A leucine on a loop, close to a lysine and an arginine, marks one end of the binding site on this target, an RDD domain-containing protein from Micrococcales. From there the site runs along largely hydrophobic helices, past adjacent serines, to a cluster of arginines.

Target sequence: MNKPISPAMHGAIDYGFLATMLTAPSLLRLGRRARIVFALFGITQGALNALTDQPLSIKRLVSFRLHGAIEKSSGPVYLLVPVLAGIPRAPRERAFWLIMGAILVTVYNLTDWNATNTNR

The starting design is a 71-residue minibinder that meets the site with two helices: SPESSREALAILLEINEAAADTVDRLIDEDDDDDDDDDGEEEREARKALVRSVFDVQAASWEAIVDEMLNQ

Here is the predicted structure of the unmutated complex.
């Protein structure tokens, strides 16, 4: 089974996720609650990525494998918190929520989490 | 290192708490329903559930870090 996303690529994607969550909800004219909640997810993901041992890191405090374990454990929060906060109110908010969730799941499953155990 | 992982955990837990507080405020502030007794009770239930979800995530992160450090 091929895992095409390297740690460097995953790191770049995570910062892309941060940038998207901070900008796209405003560009898509999503409600204030949606913009704030999605910003919180982007900031959390970006902060984790900035602390992870990968080429784009700010401070290398956690291994790439630990990054993956934390990211996987955060799935239920992504599914539940927007609903509990009253999101999505409109089809556009639902679509953004589901699309970004699908991207996270896809990136997670295509990432080579074992790359940090070798220098190849 | 164990100390580096604990440092990162502390940072992430602070962000988690700030996020929980923010969502709690959003539930209180954005009242699209009439603010009767049933509406306020429903909002308090949602806030309690949100707090629980964030607390479970915090506990999960602590458990993952502890497990990794014991490896």
């Amino acid at each position: 089974m091929n895992k095409p996303i390297s740690p460097a690529m995953h790191g770049a994607i995570d910062y892309g996720f941060l940038a998207t969550m901070l900008t796209a909800p405003s560009l898509l004219r999503l409600g204030r609650r949606a913009r704030i909640v999605f910003a919180l997810f982007g900031i959390t993901q970006g902060a984790l990525n900035a602390l992870t041992d990968q080429p784009l890191s700010i401070k290398r405090l956690v291994s790439f494998r630990l990054h993956g374990a934390i990211e996987k454990s955060s799935g239920p929060v992504y599914l539940l918190v927007p609903v509990l906060a009253g999101i999505p109110r409109a089809p556009r908010e639902r679509a953004f929520w589901l699309i970004m969730g699908a991207i996270l799941v896809t990136v997670y499953n295509l990432t080579d989490w074992n790359a940090t155990n070798t220098n190849r | 290192s164990p100390e580096s992982s604990r440092e990162a955990l502390a940072i992430l837990l602070e962000i988690n708490e700030a996020a929980a507080d923010t969502v709690d405020r959003l539930i209180d502030e954005d009242d699209d329903d009439d603010d009767d007794d049933d509406g306020e009770e429903e909002r308090e239930a949602r806030k309690a559930l949100v707090r629980s979800v964030f607390d479970v995530q915090a506990a999960s992160w602590e458990a993952i870090v502890d497990e990794m450090l014991n490896q």

Every structure and outcome here comes from computation, and none has been measured in an experiment. Substitutions are always in the binder, and target residues are marked as such.

What happens when the starting design changes leucine 26 to alanine, isoleucine 27 to leucine and valine 65 to isoleucine?

Prediction: The set is computed to be strongly unfavorable and is dropped. Originally, Leu26 rests against target Arg33 and Ile36, Ile27 grazes target Leu84 and Ala85, and Val65 meets target Leu66. The altered binder cannot be placed reliably, so no new contacts explain the loss.

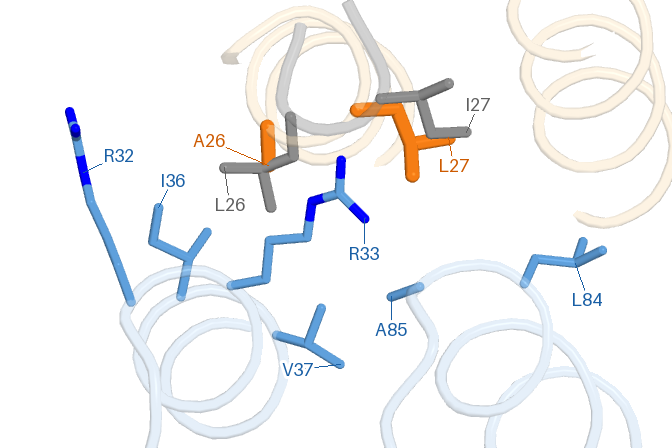
Leucine 26 to alanine and isoleucine 27 to leucine, with old side chains gray, new ones orange, and target residues including Arg33, Ile36 and Leu84 blue. In every panel, a dashed line is a polar contact in that particular model; the text follows the consensus of the predictions, so the two can differ.

How does the starting design respond to changing serine 4 to glutamate, alanine 8 to glycine and methionine 68 to histidine?

Prediction: Computed to be favorable, this becomes the best design so far. Glu4 keeps serine's contact with target Leu61, which Gly8 now only brushes. His68 retains target Leu66 but gives up target Arg65, and binder Leu12 gains target Leu51. Less bulk at position 8 may let the helix settle closer, though no substitution is tested alone.

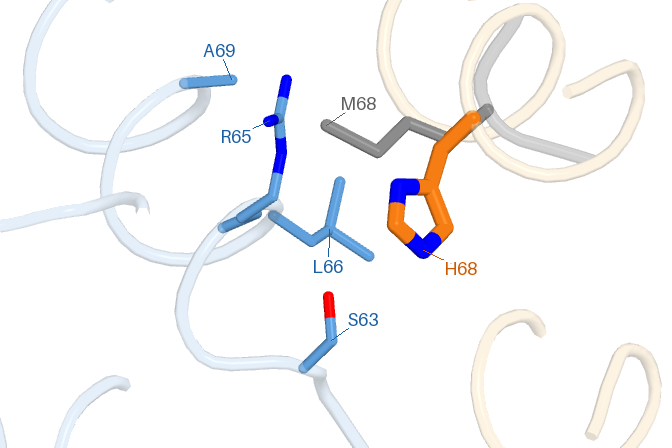
Methionine 68 to histidine, with target Ser63, Arg65, Leu66 and Ala69.

What does changing alanine 19 to serine do to the best design so far?

Prediction: The substitution is computed to be favorable and is kept. Alanine sits against target Leu40, whereas serine lightly touches target Leu40 and Thr44. A small hydroxyl group may suit the neighboring threonine, but no hydrogen bond appears to support that reading.

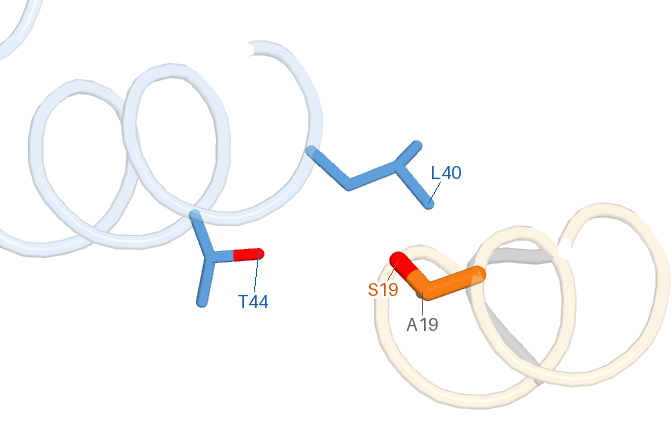
Alanine 19 to serine, with target Leu40 and Thr44.

What follows from changing glycine 8 to phenylalanine and phenylalanine 54 to valine?

Prediction: The pair is computed to be strongly unfavorable, and neither is retained. Phe8 reaches target Leu48, Leu51, Leu61, Val62 and Ile70, while Val54 loses the old ring's contacts with target Val77 and Val81. Binder Leu12 and Val65 also lose their packing. The new ring may prop the surfaces apart, the smaller valine may leave a gap, or both.

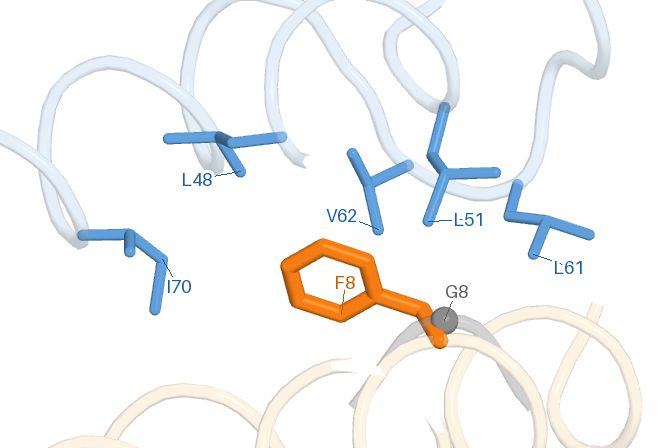
Glycine 8 to phenylalanine, with target Leu48, Leu51, Leu61, Val62 and Ile70.

How does a design fare with isoleucine 11 to leucine and tryptophan 61 to methionine?

Prediction: It is computed to be unfavorable and is set aside. Leu11 still meets target Leu51 and Met61 still meets target Ile70, but tryptophan's hydrogen bonds to target Ser73 and Ser74 vanish. Binder Gln57 shifts its hydrogen bond from target Ser74 to Ser73. Methionine lacks the indole NH, which plausibly contributes to the loss.

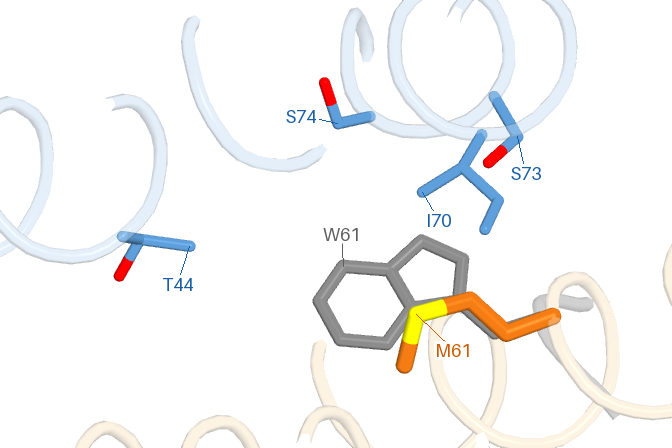
Tryptophan 61 to methionine, with target Thr44, Ile70, Ser73 and Ser74.

What is the effect of aspartate 31 to glutamate with aspartate 35 to threonine?

Prediction: The effect is computed to be neutral, so the best design so far stands. Neither position 31, in the first helix, nor position 35, in the loop, holds a steady target contact before or after.

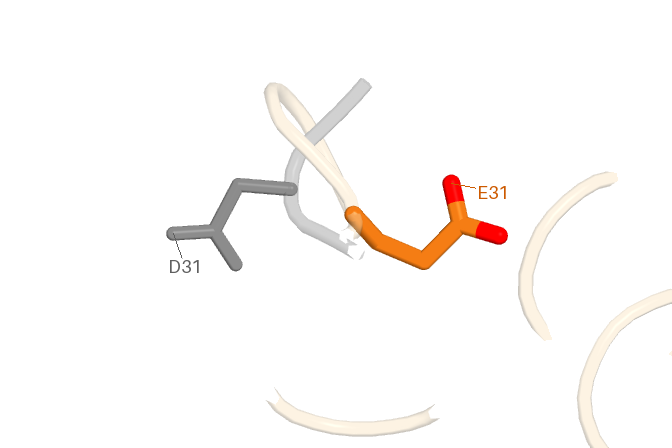
Aspartate 31 to glutamate, with no target residue near enough to draw.

What if leucine 26 to arginine accompanies aspartate 31 to glutamate and asparagine 70 to serine?

Prediction: Together they are computed to make little difference and are not adopted. Arg26 preserves leucine's packing against target Arg33 and Ile36, probably through its hydrocarbon stem, but brings a positive charge near target Arg32. Positions 31 and 70 stay off the interface, and binder Phe54 loses target Val77.

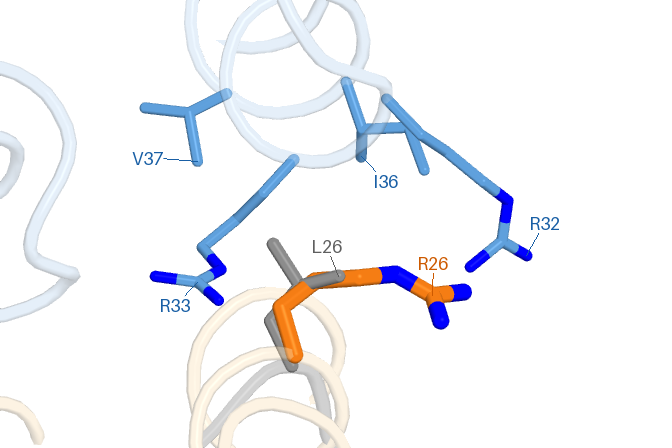
Leucine 26 to arginine, with target Arg32, Arg33, Ile36 and Val37.

What comes of glutamate 7 to leucine, aspartate 30 to glutamine and valine 50 to leucine?

Prediction: This design is computed to be unfavorable and is discarded. The salt bridges from Glu7 to target Lys59 and from Aspartate 30 to target Arg33 disappear, leaving only packing at those positions. Leu50 adds target Val81 to valine's contact with target Leu84. Lost charge pairing is a likely cause, although binder Leu12, Phe54 and Gln57 also lose some packing.

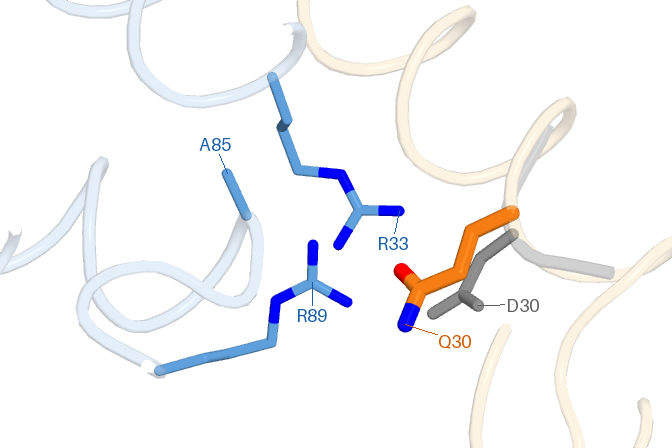
Aspartate 30 to glutamine, with target Arg33, Ala85 and Arg89.

How do leucine 26 to glutamine and histidine 68 to tyrosine affect the design?

Prediction: Computed to be roughly neutral, they are not carried forward. Both keep the earlier packing, while Gln26 adds a backbone hydrogen bond with target Arg33 and Tyr68 a hydrogen bond to target Ser63. Such bonds may merely replace ones made with water.

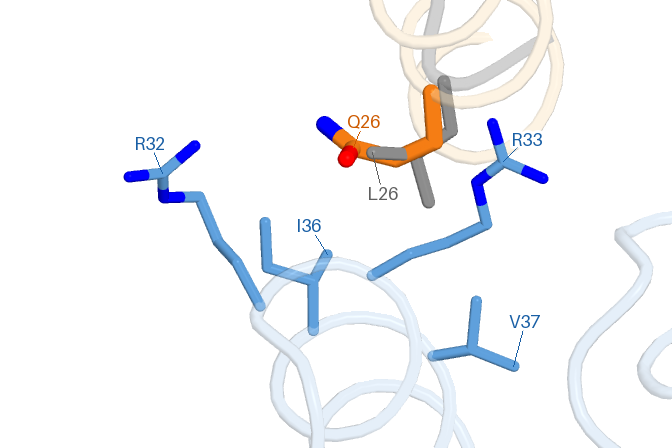
Leucine 26 to glutamine, with target Arg32, Arg33, Ile36 and Val37.

What results from aspartate 24 to valine, leucine 26 to arginine and aspartate 31 to glutamate?

Prediction: The combination is computed to be favorable, and all three are kept. Positions 24 and 31 have no steady target contact in either form. Arg26 keeps target Ile36, loses target Arg33 and lies near target Arg32, whose salt bridge with binder Glu29 breaks. These contacts do not explain the gain. The earlier neutral design with Arg26 and Glu31 hints at a role for Val24, but it also differs at position 70.

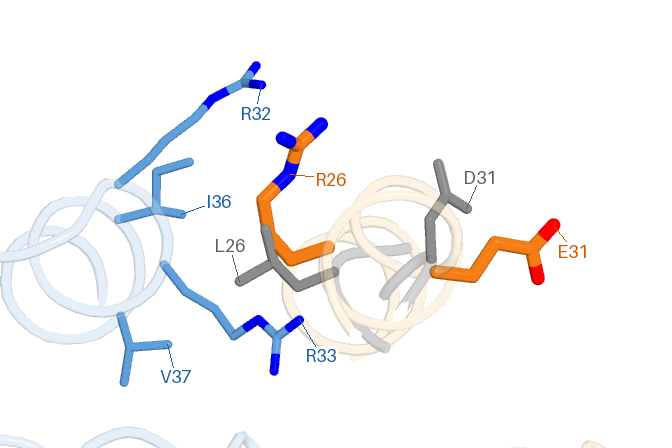
Leucine 26 to arginine and aspartate 31 to glutamate, with target Arg32, Arg33, Ile36 and Val37.

What does serine 5 to threonine do by itself?

Prediction: It is computed to leave the design about level and is not kept. Serine skims target Leu61 and Leu66, while threonine forms a hydrogen bond with target Leu61. That bond joins the backbones and does not use the added methyl group.

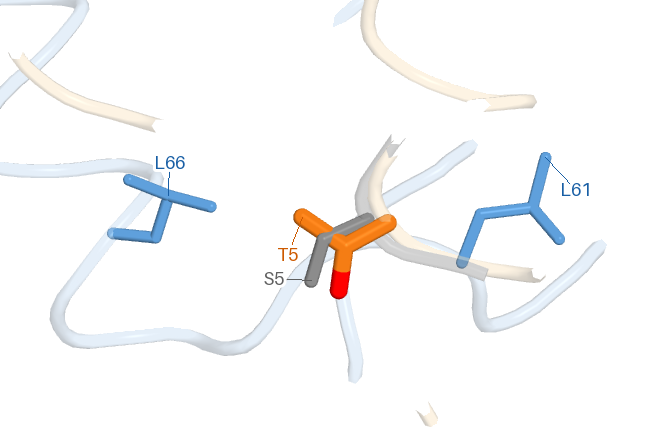
Serine 5 to threonine, with target Leu61 and Leu66.

How does a design with glutamate 41 to arginine, valine 53 to alanine and asparagine 70 to serine compare?

Prediction: It is computed to be favorable and becomes the best design so far. Val53 lies against target Val77 and Leu80, whereas Ala53 only grazes target Val77 and Val81. Positions 41 and 70 remain without steady contacts. Elsewhere, Arg26 gains packing and a backbone hydrogen bond with target Arg33, and Ile27 settles against target Ala85. The binder may sit a little differently, but the credit cannot be assigned.

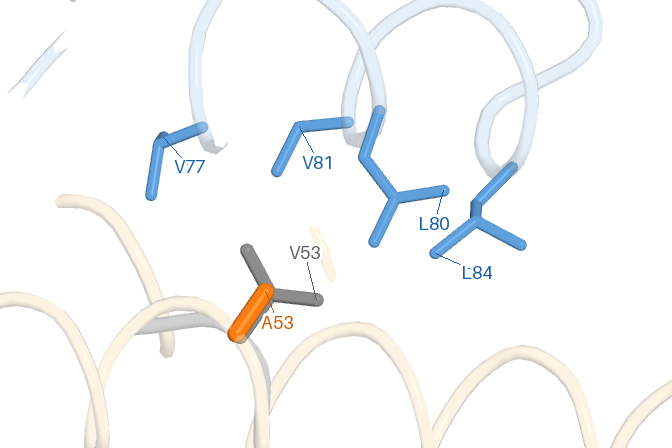
Valine 53 to alanine, with target Val77, Leu80, Val81 and Leu84.

What happens with glycine 8 to alanine, valine 50 to isoleucine and alanine 53 to threonine?

Prediction: The set is computed to be neutral and is left behind. Ala8 presses more fully on target Leu61, Ile50 keeps target Leu84, and Thr53 meets target Val77, Leu80 and Val81. Binder Leu12 loses target Leu51 and binder Val23 loses target Val81, so gains and losses may cancel.

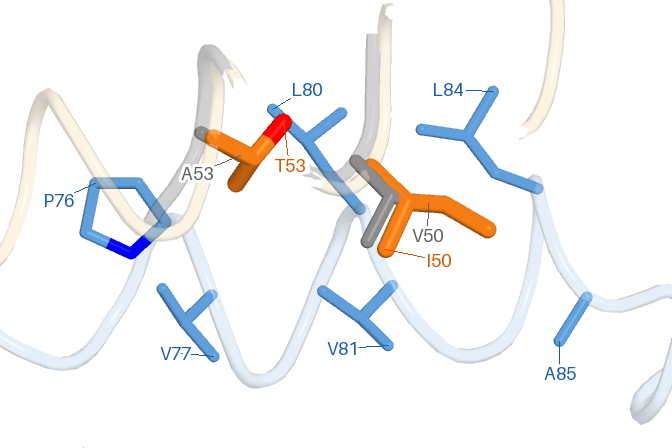
Alanine 53 to threonine and valine 50 to isoleucine, with target residues including Val77, Leu80, Val81 and Leu84.

What is the outcome of serine 5 to threonine with aspartate 32 to alanine?

Prediction: This pair is computed to be favorable and is carried forward. Thr5, like serine, skims target Leu61 and Leu66, and loop position 32 stays off the target. Binder Asp30 gains packing against target Arg33 and Glu31 forms a salt bridge to it, although Arg26 loses its hydrogen bond there. Since Thr5 alone is neutral in an earlier design, the loop substitution may help by repositioning the neighboring acids.

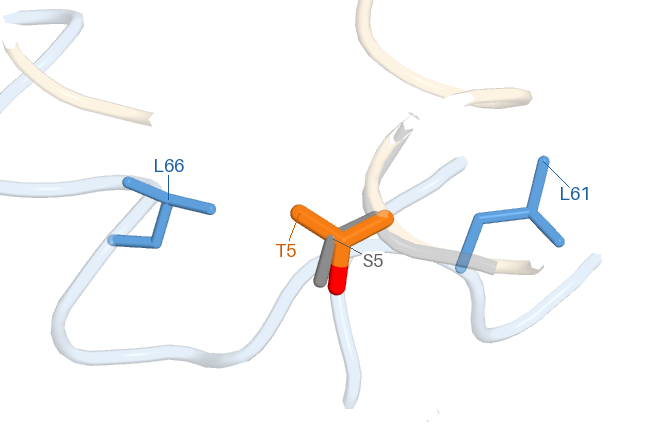
Serine 5 to threonine, shown with target Leu61 and Leu66.

What do isoleucine 15 to glutamine, serine 19 to phenylalanine and histidine 68 to threonine do together?

Prediction: They are computed to change little, and the best design so far stays. Gln15 keeps the contact with target Thr44 and adds a hydrogen bond to it. Phe19 extends beyond target Leu40 to target Val37 and Phe41, while Thr68 nearly lets go of target Leu66. Added contact in one place may offset its loss in another.

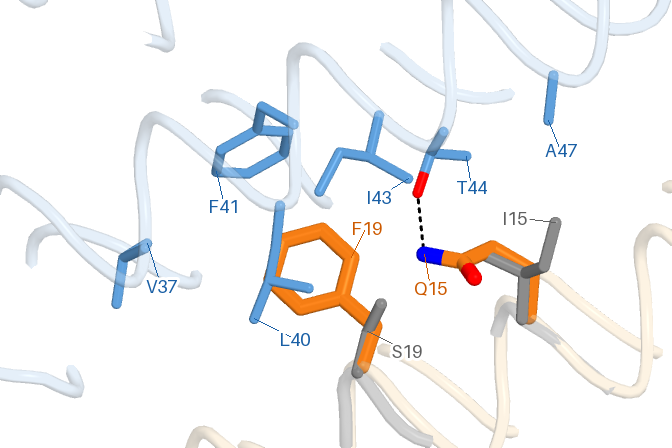
Serine 19 to phenylalanine and isoleucine 15 to glutamine, with target residues including Val37, Leu40, Phe41 and Thr44.

How does the design respond to threonine 22 to tyrosine, valine 50 to isoleucine and glutamine 57 to leucine?

Prediction: Computed to be strongly unfavorable, these substitutions are dropped. Tyr22 and Ile50 maintain contact with target Leu40 and Leu84, respectively. Leu57 still lies against target Ser74 and Val77 but cannot make glutamine's hydrogen bond to that serine. Ile50 appears earlier in a neutral design, so suspicion falls on the lost bond or on tyrosine's bulk.

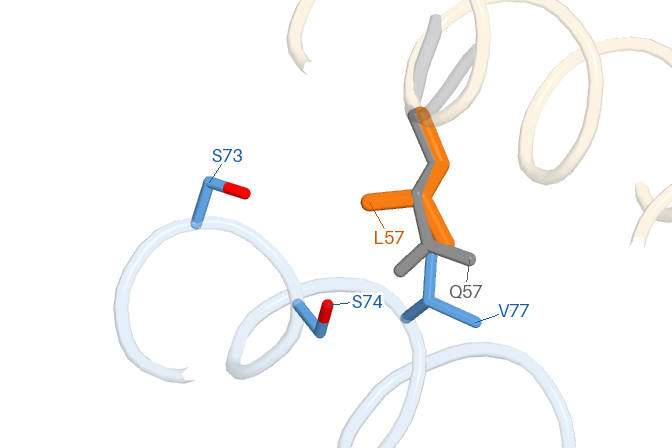
Glutamine 57 to leucine, with target Ser73, Ser74 and Val77.

What follows from glycine 8 to leucine and isoleucine 64 to phenylalanine?

Prediction: The pair is computed to be strongly unfavorable and is not kept. Beforehand, Gly8 brushes target Leu51, Leu61 and Val62, and Ile64 rests on target Ala69. Afterward, no dependable arrangement of the complex emerges. Crowding at position 8 would fit the earlier phenylalanine result, but Phe64 could also be responsible.

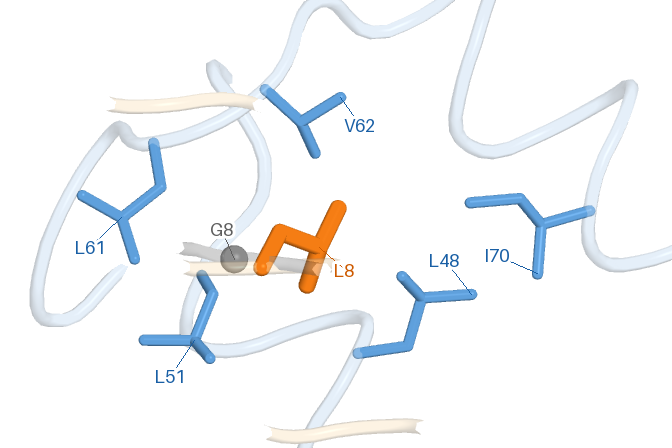
Glycine 8 to leucine, with target Leu48, Leu51, Leu61, Val62 and Ile70.

The best design overall is computed to be far more favorable than the start. It carries Glu4, Thr5, Gly8, Ser19, Val24, Arg26, Glu31, Ala32, Arg41, Ala53, His68 and Ser70.

Its sequence: SPEETREGLAILLEINEASADTVVRRIDEDEADDDDDDGEREREARKALVRSAFDVQAASWEAIVDEHLSQ

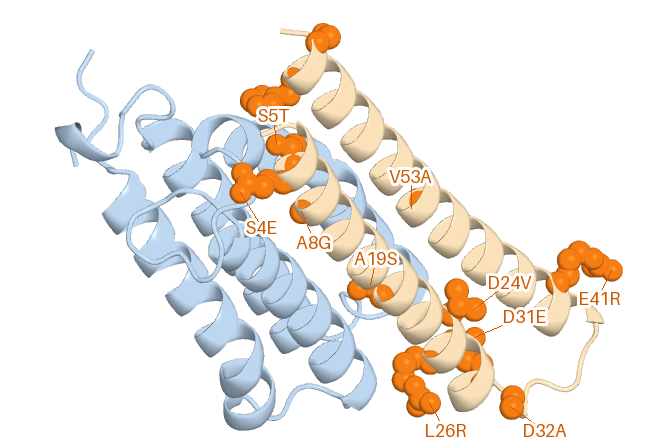
The whole final complex, with the target pale blue, the binder pale orange and side chains that differ from the start as orange spheres.

The predictions favor a binder with a long, mostly hydrophobic face. On the first helix, Ile11, Leu12 and Ile15 cover target Leu51, Leu48 and Thr44, while Val23 and Ile27 meet target Val81 and Ala85. On the second, Leu49, Val50 and Phe54 cover target Leu84, Val81 and Val77, and Ile64, Val65 and His68 meet target Ala69 and Leu66. Within that face, they favor hydrogen-bonding side chains, Gln57 and Trp61, opposite target Ser73 and Ser74. At its ends they favor acids: Glu7 for target Lys59, and Asp30 and Glu31 for target Arg33.

Glycine or alanine suits position 8, and alanine suffices at 53. Serine at 19 is the only gain traced to a single substitution, though a design with phenylalanine there holds level. Position 26 accepts leucine, glutamine or arginine, all long enough to reach target Ile36. Although each was tested only alongside other substitutions, the changes to avoid for predicted binding are bulk at position 8, shrinking 26 or 54, removing the acids at 7 and 30, and giving up the hydrogen bonds at 57 and 61.